# Editing a minibinder against a MarR family regulator

The target is a MarR family transcriptional regulator from Gudongella.

Target sequence: MDKDLMESLVRSPKLDVFSMPAEEVDKLFTQINEKMLKIYKFVLTYNDYMNTGHEYSDGVTMSMMEAHILTDICDNPNITVTMLADSWERSKSATSQTVRKLLSKGLIERKESEKSGKVFYLSHTEKGKRISDDHKRYDVLDTIKTLKVLNREMTVEEILTMFDSLDTYRTLLKQRSGK

Starting binder: MTLEEQLTAVILDFAPDELENMAFFLLLQFLDDDEDDDELYDEVEEYARATQDPDASPEERLEAARRLARLLVDRIGGSPEFREFVRRYAARIQ

Predicted structure:
């Protein structure tokens, strides 16, 4: 889909798709679908990337998602399953499954609140903190490499606009499903 | 007192901002990995919030607390460690 077609679509208040000839609908669908398919493939690829297992120190294997959740627990004392689920926009069940994996690997532990003895919260172990620090270094290095590769084809301004545009589109989709 | 009755008393003892978190930690600790589902977590959230609803009557809050206790006992009441947790906590509030 070229720039001229895009501008026409966003500016035209008169486009009656249901009255268009089938041949014109087919052509328009193909051009729109070319762009939408890129989003679909990116989402699937990024999700697979986040769920890929990586080996860390002490023989620990985790996905990127597990490592990010561990890091949130390390950096935010007293974080709850609900707060993690909201932060990552995941179900409480999926989040609980990840937390149980981190518990079973000895990376986090449950602690009682000193104030009341009635409240439990998640805290990192010493092992968990080391693994989280390793993840931060890996993620920073990986991100820098990614940005340099992207910058071969995109300006810095285009890369920054890409991140903002993704957030804008995410917000639209959340509003649409919340209705 | 039954386990459900003990747990109901424990549930009613929690501060408004602590009950939901405690209930999720009990599931986290005592629920088997293959028994998780979003419906269970949604019901726990619903009953915990109803127990602490400031606009509800005492009778409505008690009924919500009983429903939460029954749900937890039905799902994790077979765990000796869970039963010991409830017994110890109930003893502290006397």
């Amino acid at each position: 889909m070229d720039k001229d077609l895009m501008e026409s679509l966003v500016r035209s208040p008169k486009l009656d798709v249901f009255s268009m000839p089938a041949e014109e609908v087919d052509k328009l669908f193909t051009q729109i679908n070319e762009k939408m398919l890129k989003i679909y493939k990116f989402v699937l690829t990024y999700n697979d990337y986040m769920n890929t297992g990586h080996e860390y120190s002490d023989g620990v294997t985790m996905s990127m998602m597990e490592a990010h959740i561990l890091t949130d627990i390390c950096d935010n004392p007293n974080i709850t399953v609900t707060m993690l689920a909201d932060s990552w926009e995941r179900s409480k069940s999926a989040t609980s499954q990840t937390v149980r994996k981190l518990l079973s690997k000895g990376l986090i532990e449950r602690k009682e609140s000193e104030k009341s003895g009635k409240v439990f919260y998640l805290s990192h172990t010493e092992k968990g903190k080391r693994i989280s620090d390793d993840h931060k270094r890996y993620d920073v290095l990986d991100t820098i490499k990614t940005l340099k590769v992207l910058n071969r084809e995109m300006t810095v301004e285009e890369i920054l606009t890409m991140f903002d545009s993704l957030d804008t589109y995410r917000t639209l989709l959340k509003q649409r499903s919340g209705k | 007192m039954t386990l459900e009755e003990q747990l109901t008393a424990v549930i009613l003892d929690f501060a408004p901002d602590e009950l939901e978190n405690m209930a999720f930690f009990l599931l986290l600790q005592f629920l088997d990995d293959d028994e998780d589902d979003d419906e269970l977590y949604d019901e726990v959230e619903e009953y915990a919030r109803a127990t602490q609803d400031p606009d509800a009557s005492p009778e409505e809050r008690l009924e919500a607390a009983r429903r939460l206790a029954r749900l937890l006992v039905d799902r994790i009441g077979g765990s000796p460690e869970f039963r010991e947790f409830v017994r110890r906590y109930a003893a502290r509030i006397q």

All structures and binding outcomes here are computed predictions, and experiments might show something different.

## Candidate 1: L28→E

The binder with L28→E is a weaker predicted hit than the incumbent, the best design so far, which for now is the starting sequence. The edit puts a negative charge in place of a hydrophobic side chain in helix 2. Neither version can be placed reliably on the target, so contacts cannot explain the result.

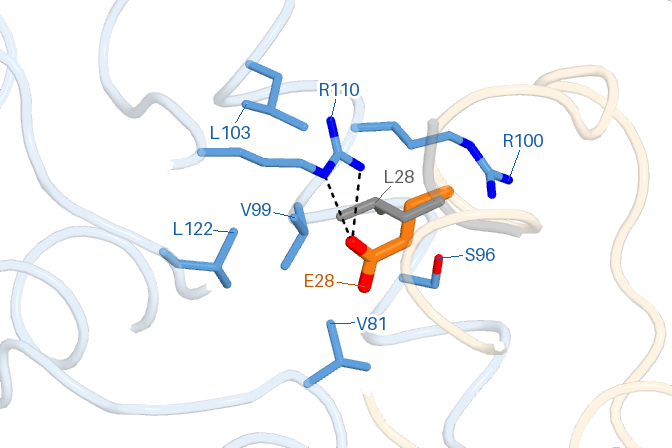
Binder edit L28→E near target V81, V99, L103 and L122, with the old side chain gray, the new one orange and target residues blue. Throughout, dashed lines are the polar contacts of just the one model drawn; some don't hold up in repeat predictions, and the text doesn't count them.

## Candidate 2: D38→T

The D38→T variant looks like a worse binder than the incumbent in the prediction. Threonine removes a charge from helix 3 and adds a branch close to the backbone. The binding arrangement is uncertain before and after, so the cause stays open.

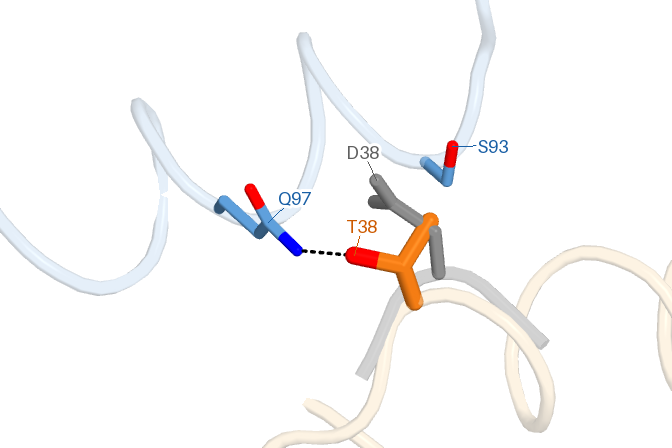
D38→T near target S93 and Q97, with the old binder laid onto the new pose.

## Candidate 3: L28→D

When L28→D is modeled, the complex is destabilized relative to the incumbent. Both acidic replacements have now lost to leucine, which suggests that this helix 2 position prefers a nonpolar side chain, though there is no trustworthy pose to check that against.

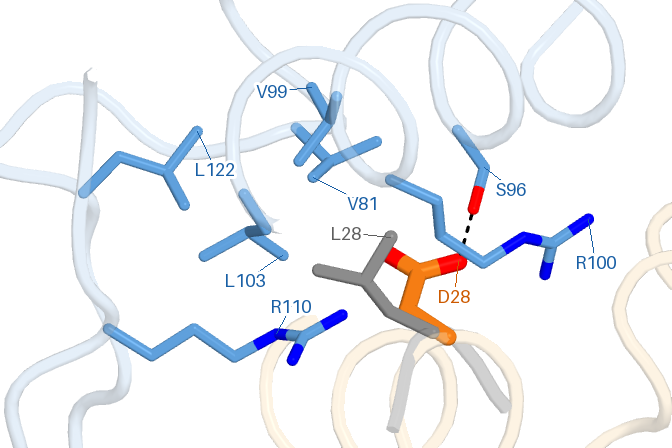
L28→D with target V81, V99, L103 and L122.

## Candidate 4: Y89→K

The binder with Y89→K is predicted to be a far stronger hit than the incumbent. The tyrosine version has no dependable pose, whereas K89, in helix 5, forms a salt bridge with target E112 and a hydrogen bond to the backbone of target G117. Lysine's flexible, positively charged side chain suits both partners and plausibly helps fix the binder's orientation. The edit is carried forward.

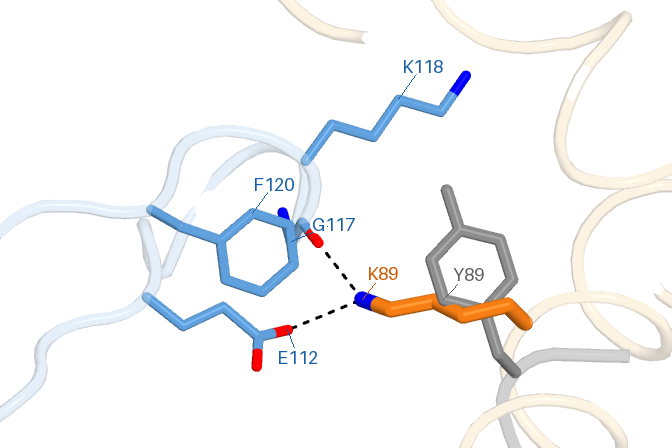
Y89→K with target E112, G117, K118 and F120.

## Candidate 5: Q29→T

In the model, the Q29→T variant looks like a far better binder than the incumbent. Glutamine and threonine at this helix 2 position both rest against target R110, so the contacts do not explain the size of the gain. The shorter side chain may give up less freedom on binding. T29 joins K89 in the incumbent.

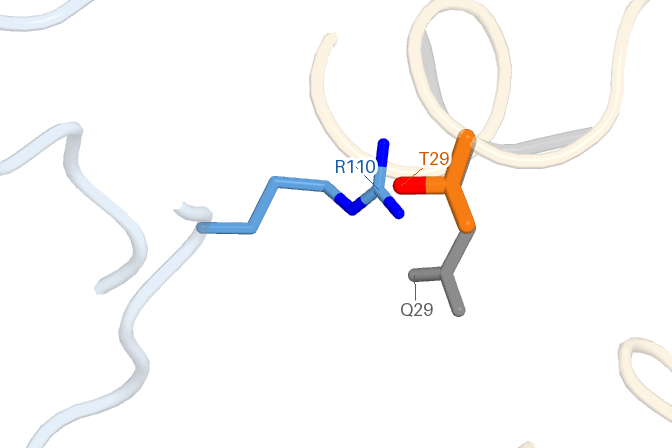
Q29→T beside target R110.

## Candidate 6: D33→I

Modeling D33→I gives a less stable complex than the incumbent's. D33, in a binder loop, makes a salt bridge with target R100. Isoleucine lies against target Q97 and R100, and binder Y41 gains contact with target S96, but a hydrocarbon cannot pair with arginine's charge. The lost salt bridge probably outweighs the added packing.

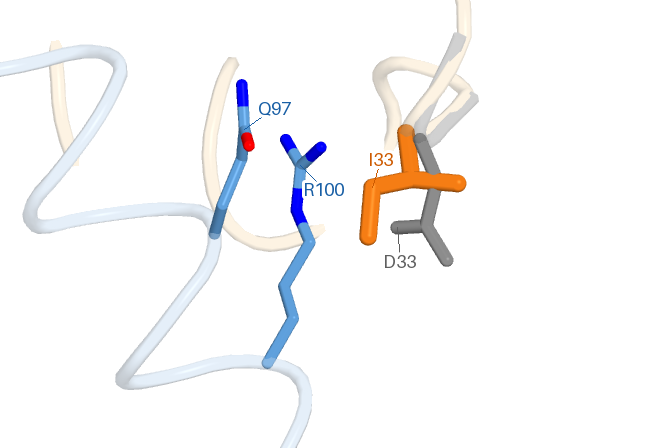
D33→I with target Q97 and R100.

## Candidate 7: F14→M, T29→S and D33→Y

The binder with F14→M, T29→S and D33→Y is a far weaker predicted hit than the incumbent. The loop residue F14 lies against target K118 and F120, while methionine only grazes K118. Serine, lacking threonine's methyl group, hardly reaches target R110. Tyrosine touches target R100 without replacing the salt bridge, and binder D13 loses its backbone hydrogen bond to target K118. Several interactions weaken together, so no single edit can be blamed.

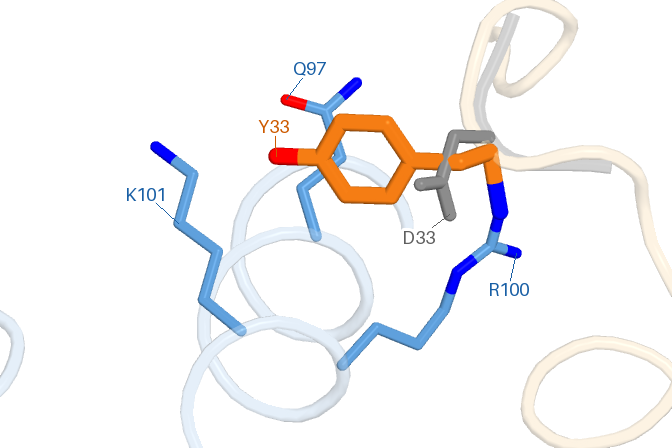
D33→Y with target Q97, R100 and K101.

## Candidate 8: L31→V, D32→P and D38→P

The variant with L31→V, D32→P and D38→P is predicted to bind worse than the incumbent. In the binder loop, V31 makes a backbone hydrogen bond to target R100, which leucine only brushes, and P32 skims R100 where aspartate has no lasting partner. P38 trades a hydrogen bond with target S91 for a backbone hydrogen bond to S93 and contact with Q97.

Elsewhere, binder E20 gains a salt bridge with target K92, but binder L28 loses its hold on target R100 and R110. That disturbance may be the cost, although the edits cannot be separated.

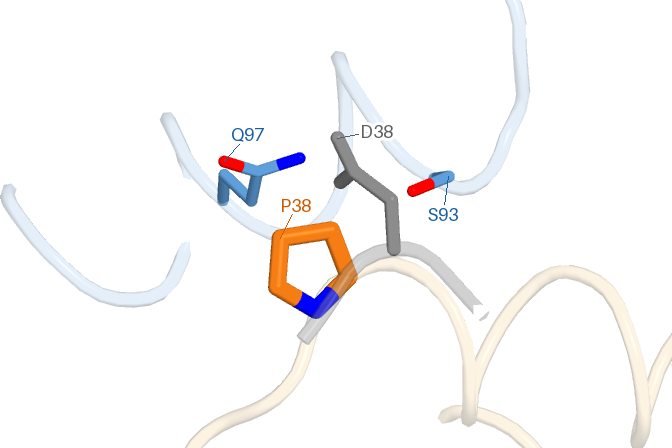
D38→P near target S93 and Q97, with the old binder superimposed on the new pose.

## Candidate 9: M22→A

When M22→A is modeled, the complex is greatly destabilized compared with the incumbent. M22 reaches from helix 2 to target F120, whereas alanine keeps no consistent contact. Binder F14 and N21 also come away from F120. Methionine therefore seems to support a cluster around that aromatic ring, and new contacts from binder F25 to target Y121 and L122 apparently cannot compensate.

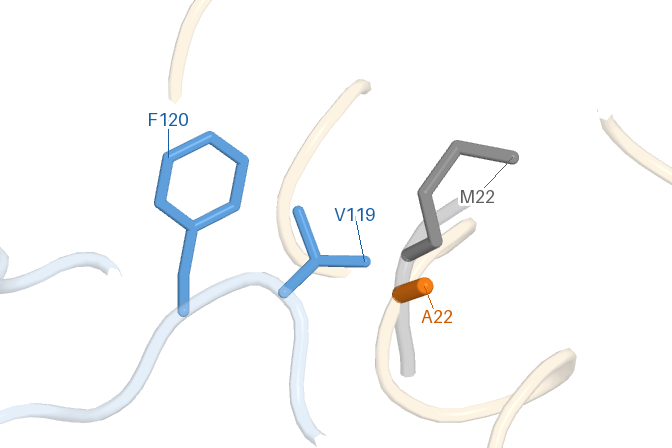
M22→A with target V119 and F120.

## Candidate 10: D38→S

The binder with D38→S is computed to be a much weaker hit than the incumbent. Aspartate hydrogen-bonds to target S91, while serine only brushes target S93. Binder Y41 also exchanges its hydrogen bond to target S96 for simple contact. A looser polar network along helix 3 may contribute, but proline also gives up S91, in a candidate that suffers less, so that bond alone is an incomplete explanation.

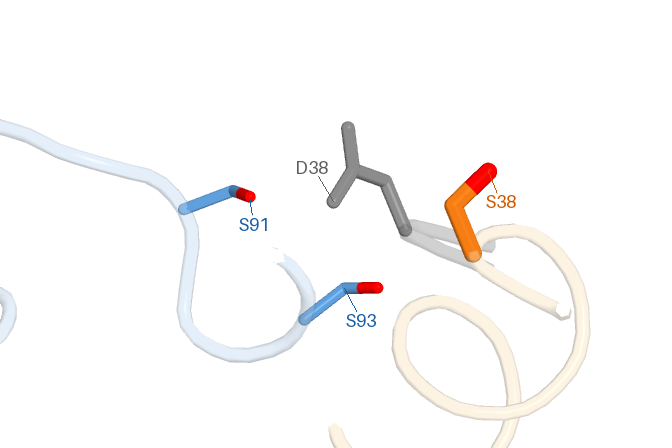
D38→S with target S91 and S93.

## Candidate 11: L28→E

The L28→E variant, now made alongside T29 and K89, looks like a far worse binder than the incumbent in the prediction. Leucine nestles against target S96, V99 and R110, with a backbone hydrogen bond to R100. Glutamate keeps S96 and has a backbone hydrogen bond to R110, but no longer packs with V99 or R110. It forms no salt bridge despite the nearby arginines, so its charge is probably poorly compensated in this partly hydrophobic site.

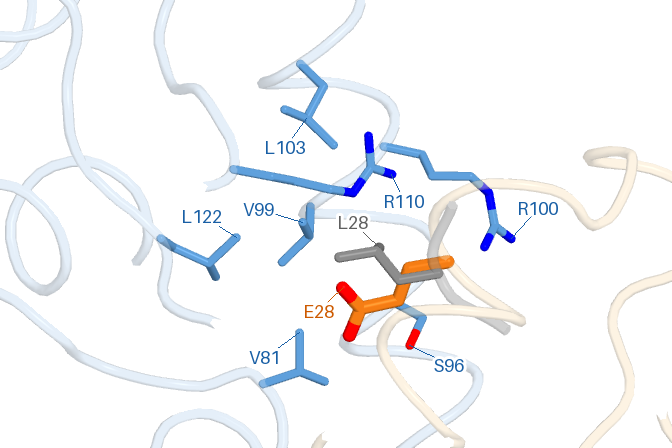
L28→E with target S96, V99, R100 and R110.

## Candidate 12: D36→Q

When D36→Q is modeled, the complex is about as stable as the incumbent's. This binder loop position gives up contact with target S93 and a salt bridge with R100, and leans on Q97 instead. Binder L28 and D33 gain packing against target R100, perhaps offsetting the loss. Salt bridges to the same arginine need not be equally valuable. The incumbent keeps D36.

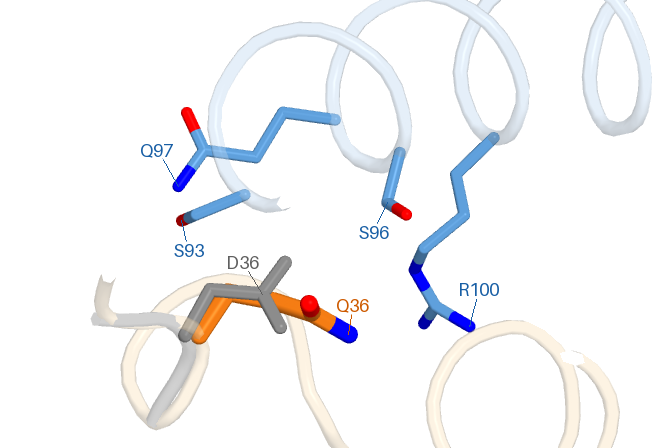
D36→Q with target S93, S96, Q97 and R100.

## Candidate 13: L28→W, D32→P and D38→P

The binder with L28→W, D32→P and D38→P is a stronger predicted hit than the incumbent. Tryptophan retains leucine's packing with target S96, V99 and R110, extends it to V81, R100, L103 and L122, and hydrogen-bonds to S96. Its broad ring, which carries an NH group, suits a hydrophobic site with a polar edge.

P32 again skims target R100, and P38 loses the bond to target S91 and only grazes S93 and Q97. Binder E20 gains a salt bridge with target K92. The same prolines appear in candidate 8, which loses, so tryptophan is a plausible contributor, but it is never tested alone. All three edits are carried forward.

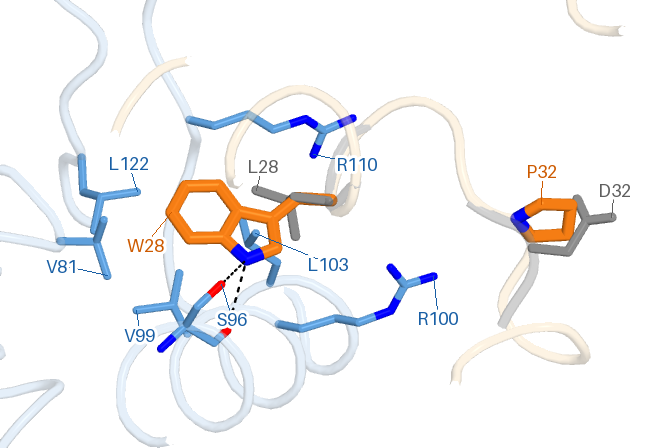
L28→W and D32→P with target V81, S96, V99, R100, L103, R110 and L122, the old binder laid onto the new pose.

## Candidate 14: F25→Y

The F25→Y variant looks like neither a better nor a worse binder than the incumbent in the model. Either ring extends from helix 2 to lie against target R110 and F120. The added hydroxyl finds no new partner, consistent with the ring doing the work. F25 stays.

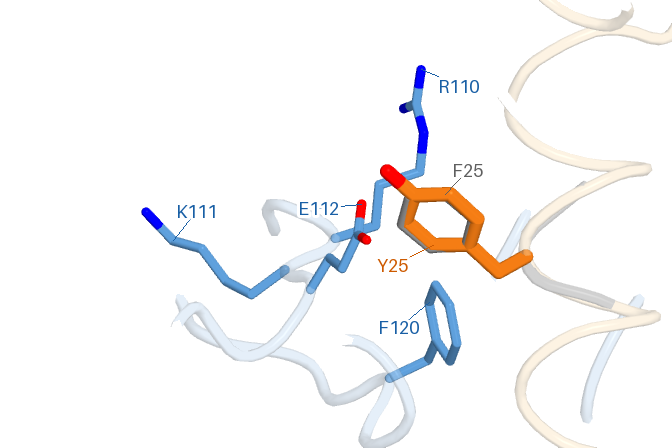
F25→Y with target R110, K111, E112 and F120.

## Candidate 15: M22→A

Modeling M22→A in the current incumbent sharply destabilizes the complex. Methionine still sits against target F120, and with alanine the binder can no longer be placed with confidence. The wider contacts at position 28 apparently cannot substitute for this part of the interface.

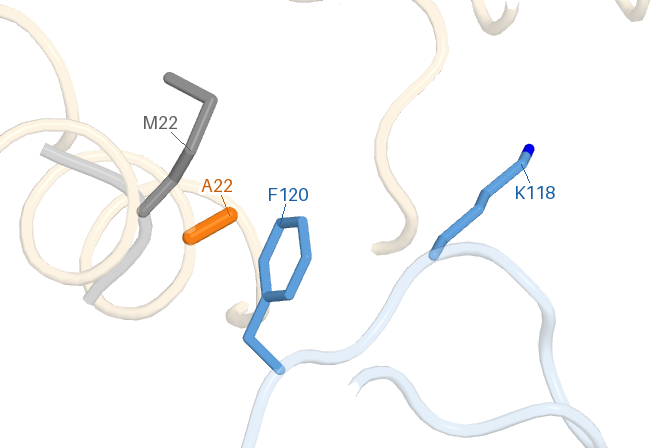
M22→A with target K118 and F120.

## Candidate 16: E18→L, F24→D and D36→M

The binder with E18→L, F24→D and D36→M is predicted to be a far weaker hit than the incumbent. In helix 2, position 18 touches target K118 either way. F24 covers target V81, K92, S93 and S96; aspartate keeps only K92 of these, adding a salt bridge to it and a hydrogen bond to target T82. M36 spreads over target S96, Q97 and R100 but loses the salt bridge to R100. Removing the aromatic ring may be costly, though no candidate isolates that edit.

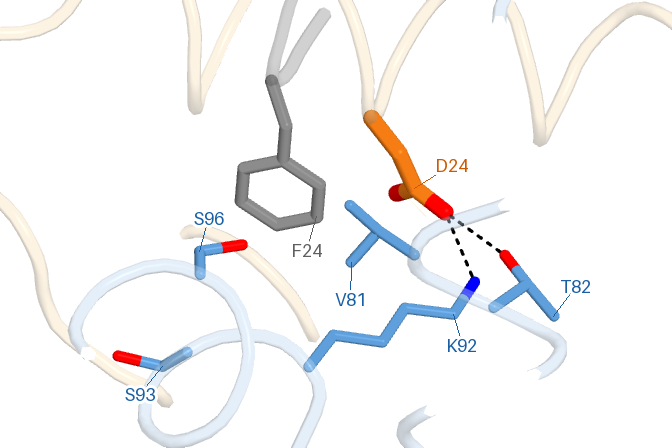
F24→D with target V81, T82, K92, S93 and S96.

## Candidate 17: N21→D

When N21→D is modeled, the complex is essentially unaffected relative to the incumbent. Aspartate, similar in shape to asparagine, preserves this helix 2 position's contact with target T80 and its hydrogen bonding to T82, which may explain the tie despite some lost packing on T82. N21 is retained.

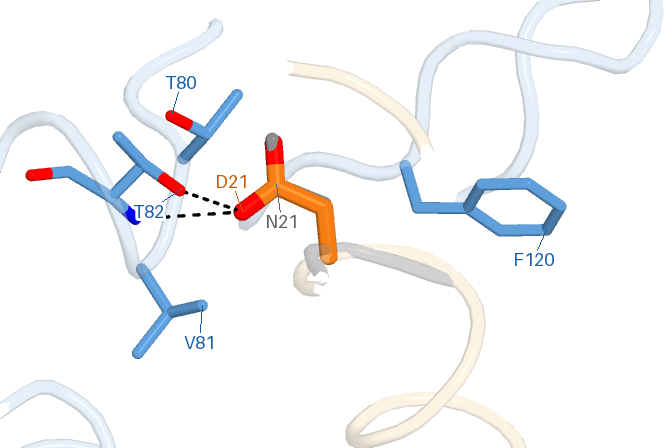
N21→D with target T80, V81, T82 and F120.

## The resulting design

Candidate 13 is the best overall. It carries L28→W, Q29→T, D32→P, D38→P and Y89→K, has a confidently modeled interface, and is predicted to bind far better than the start.

Final binder: MTLEEQLTAVILDFAPDELENMAFFLLWTFLPDDEDDPELYDEVEEYARATQDPDASPEERLEAARRLARLLVDRIGGSPEFREFVRRKAARIQ

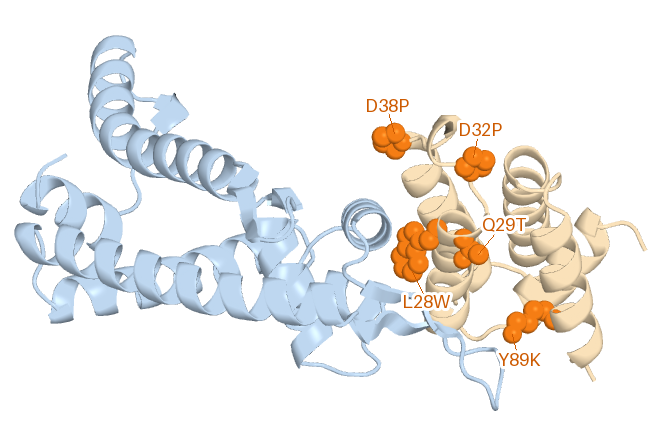
The whole final complex, with the target pale blue, the binder pale orange and side chains that differ from the start as orange spheres.

## What this target wants from a binder

The predictions favor large hydrophobic side chains along binder helix 2. Tryptophan at 28 occupies the site lined by target V81, V99, L103 and L122, with F24 nearby. Methionine at 22 meets target F120, together with binder F14, F85 and either phenylalanine or tyrosine at 25.

Around this core, they favor matched polar groups: lysine at 89 for target E112 and G117, threonine at 29 for target R110, aspartate at 33 for target R100, and asparagine or aspartate at 21 for target T82. Binder position 36 accepts glutamine about as well as aspartate.

In the binder, the predictions argue against acids at 28, alanine at 22, isoleucine at 33, and serine or threonine at 38. Removing the rings at 14 or 24 is also suspect, although those edits, like the prolines at 32 and 38, are judged only in combinations.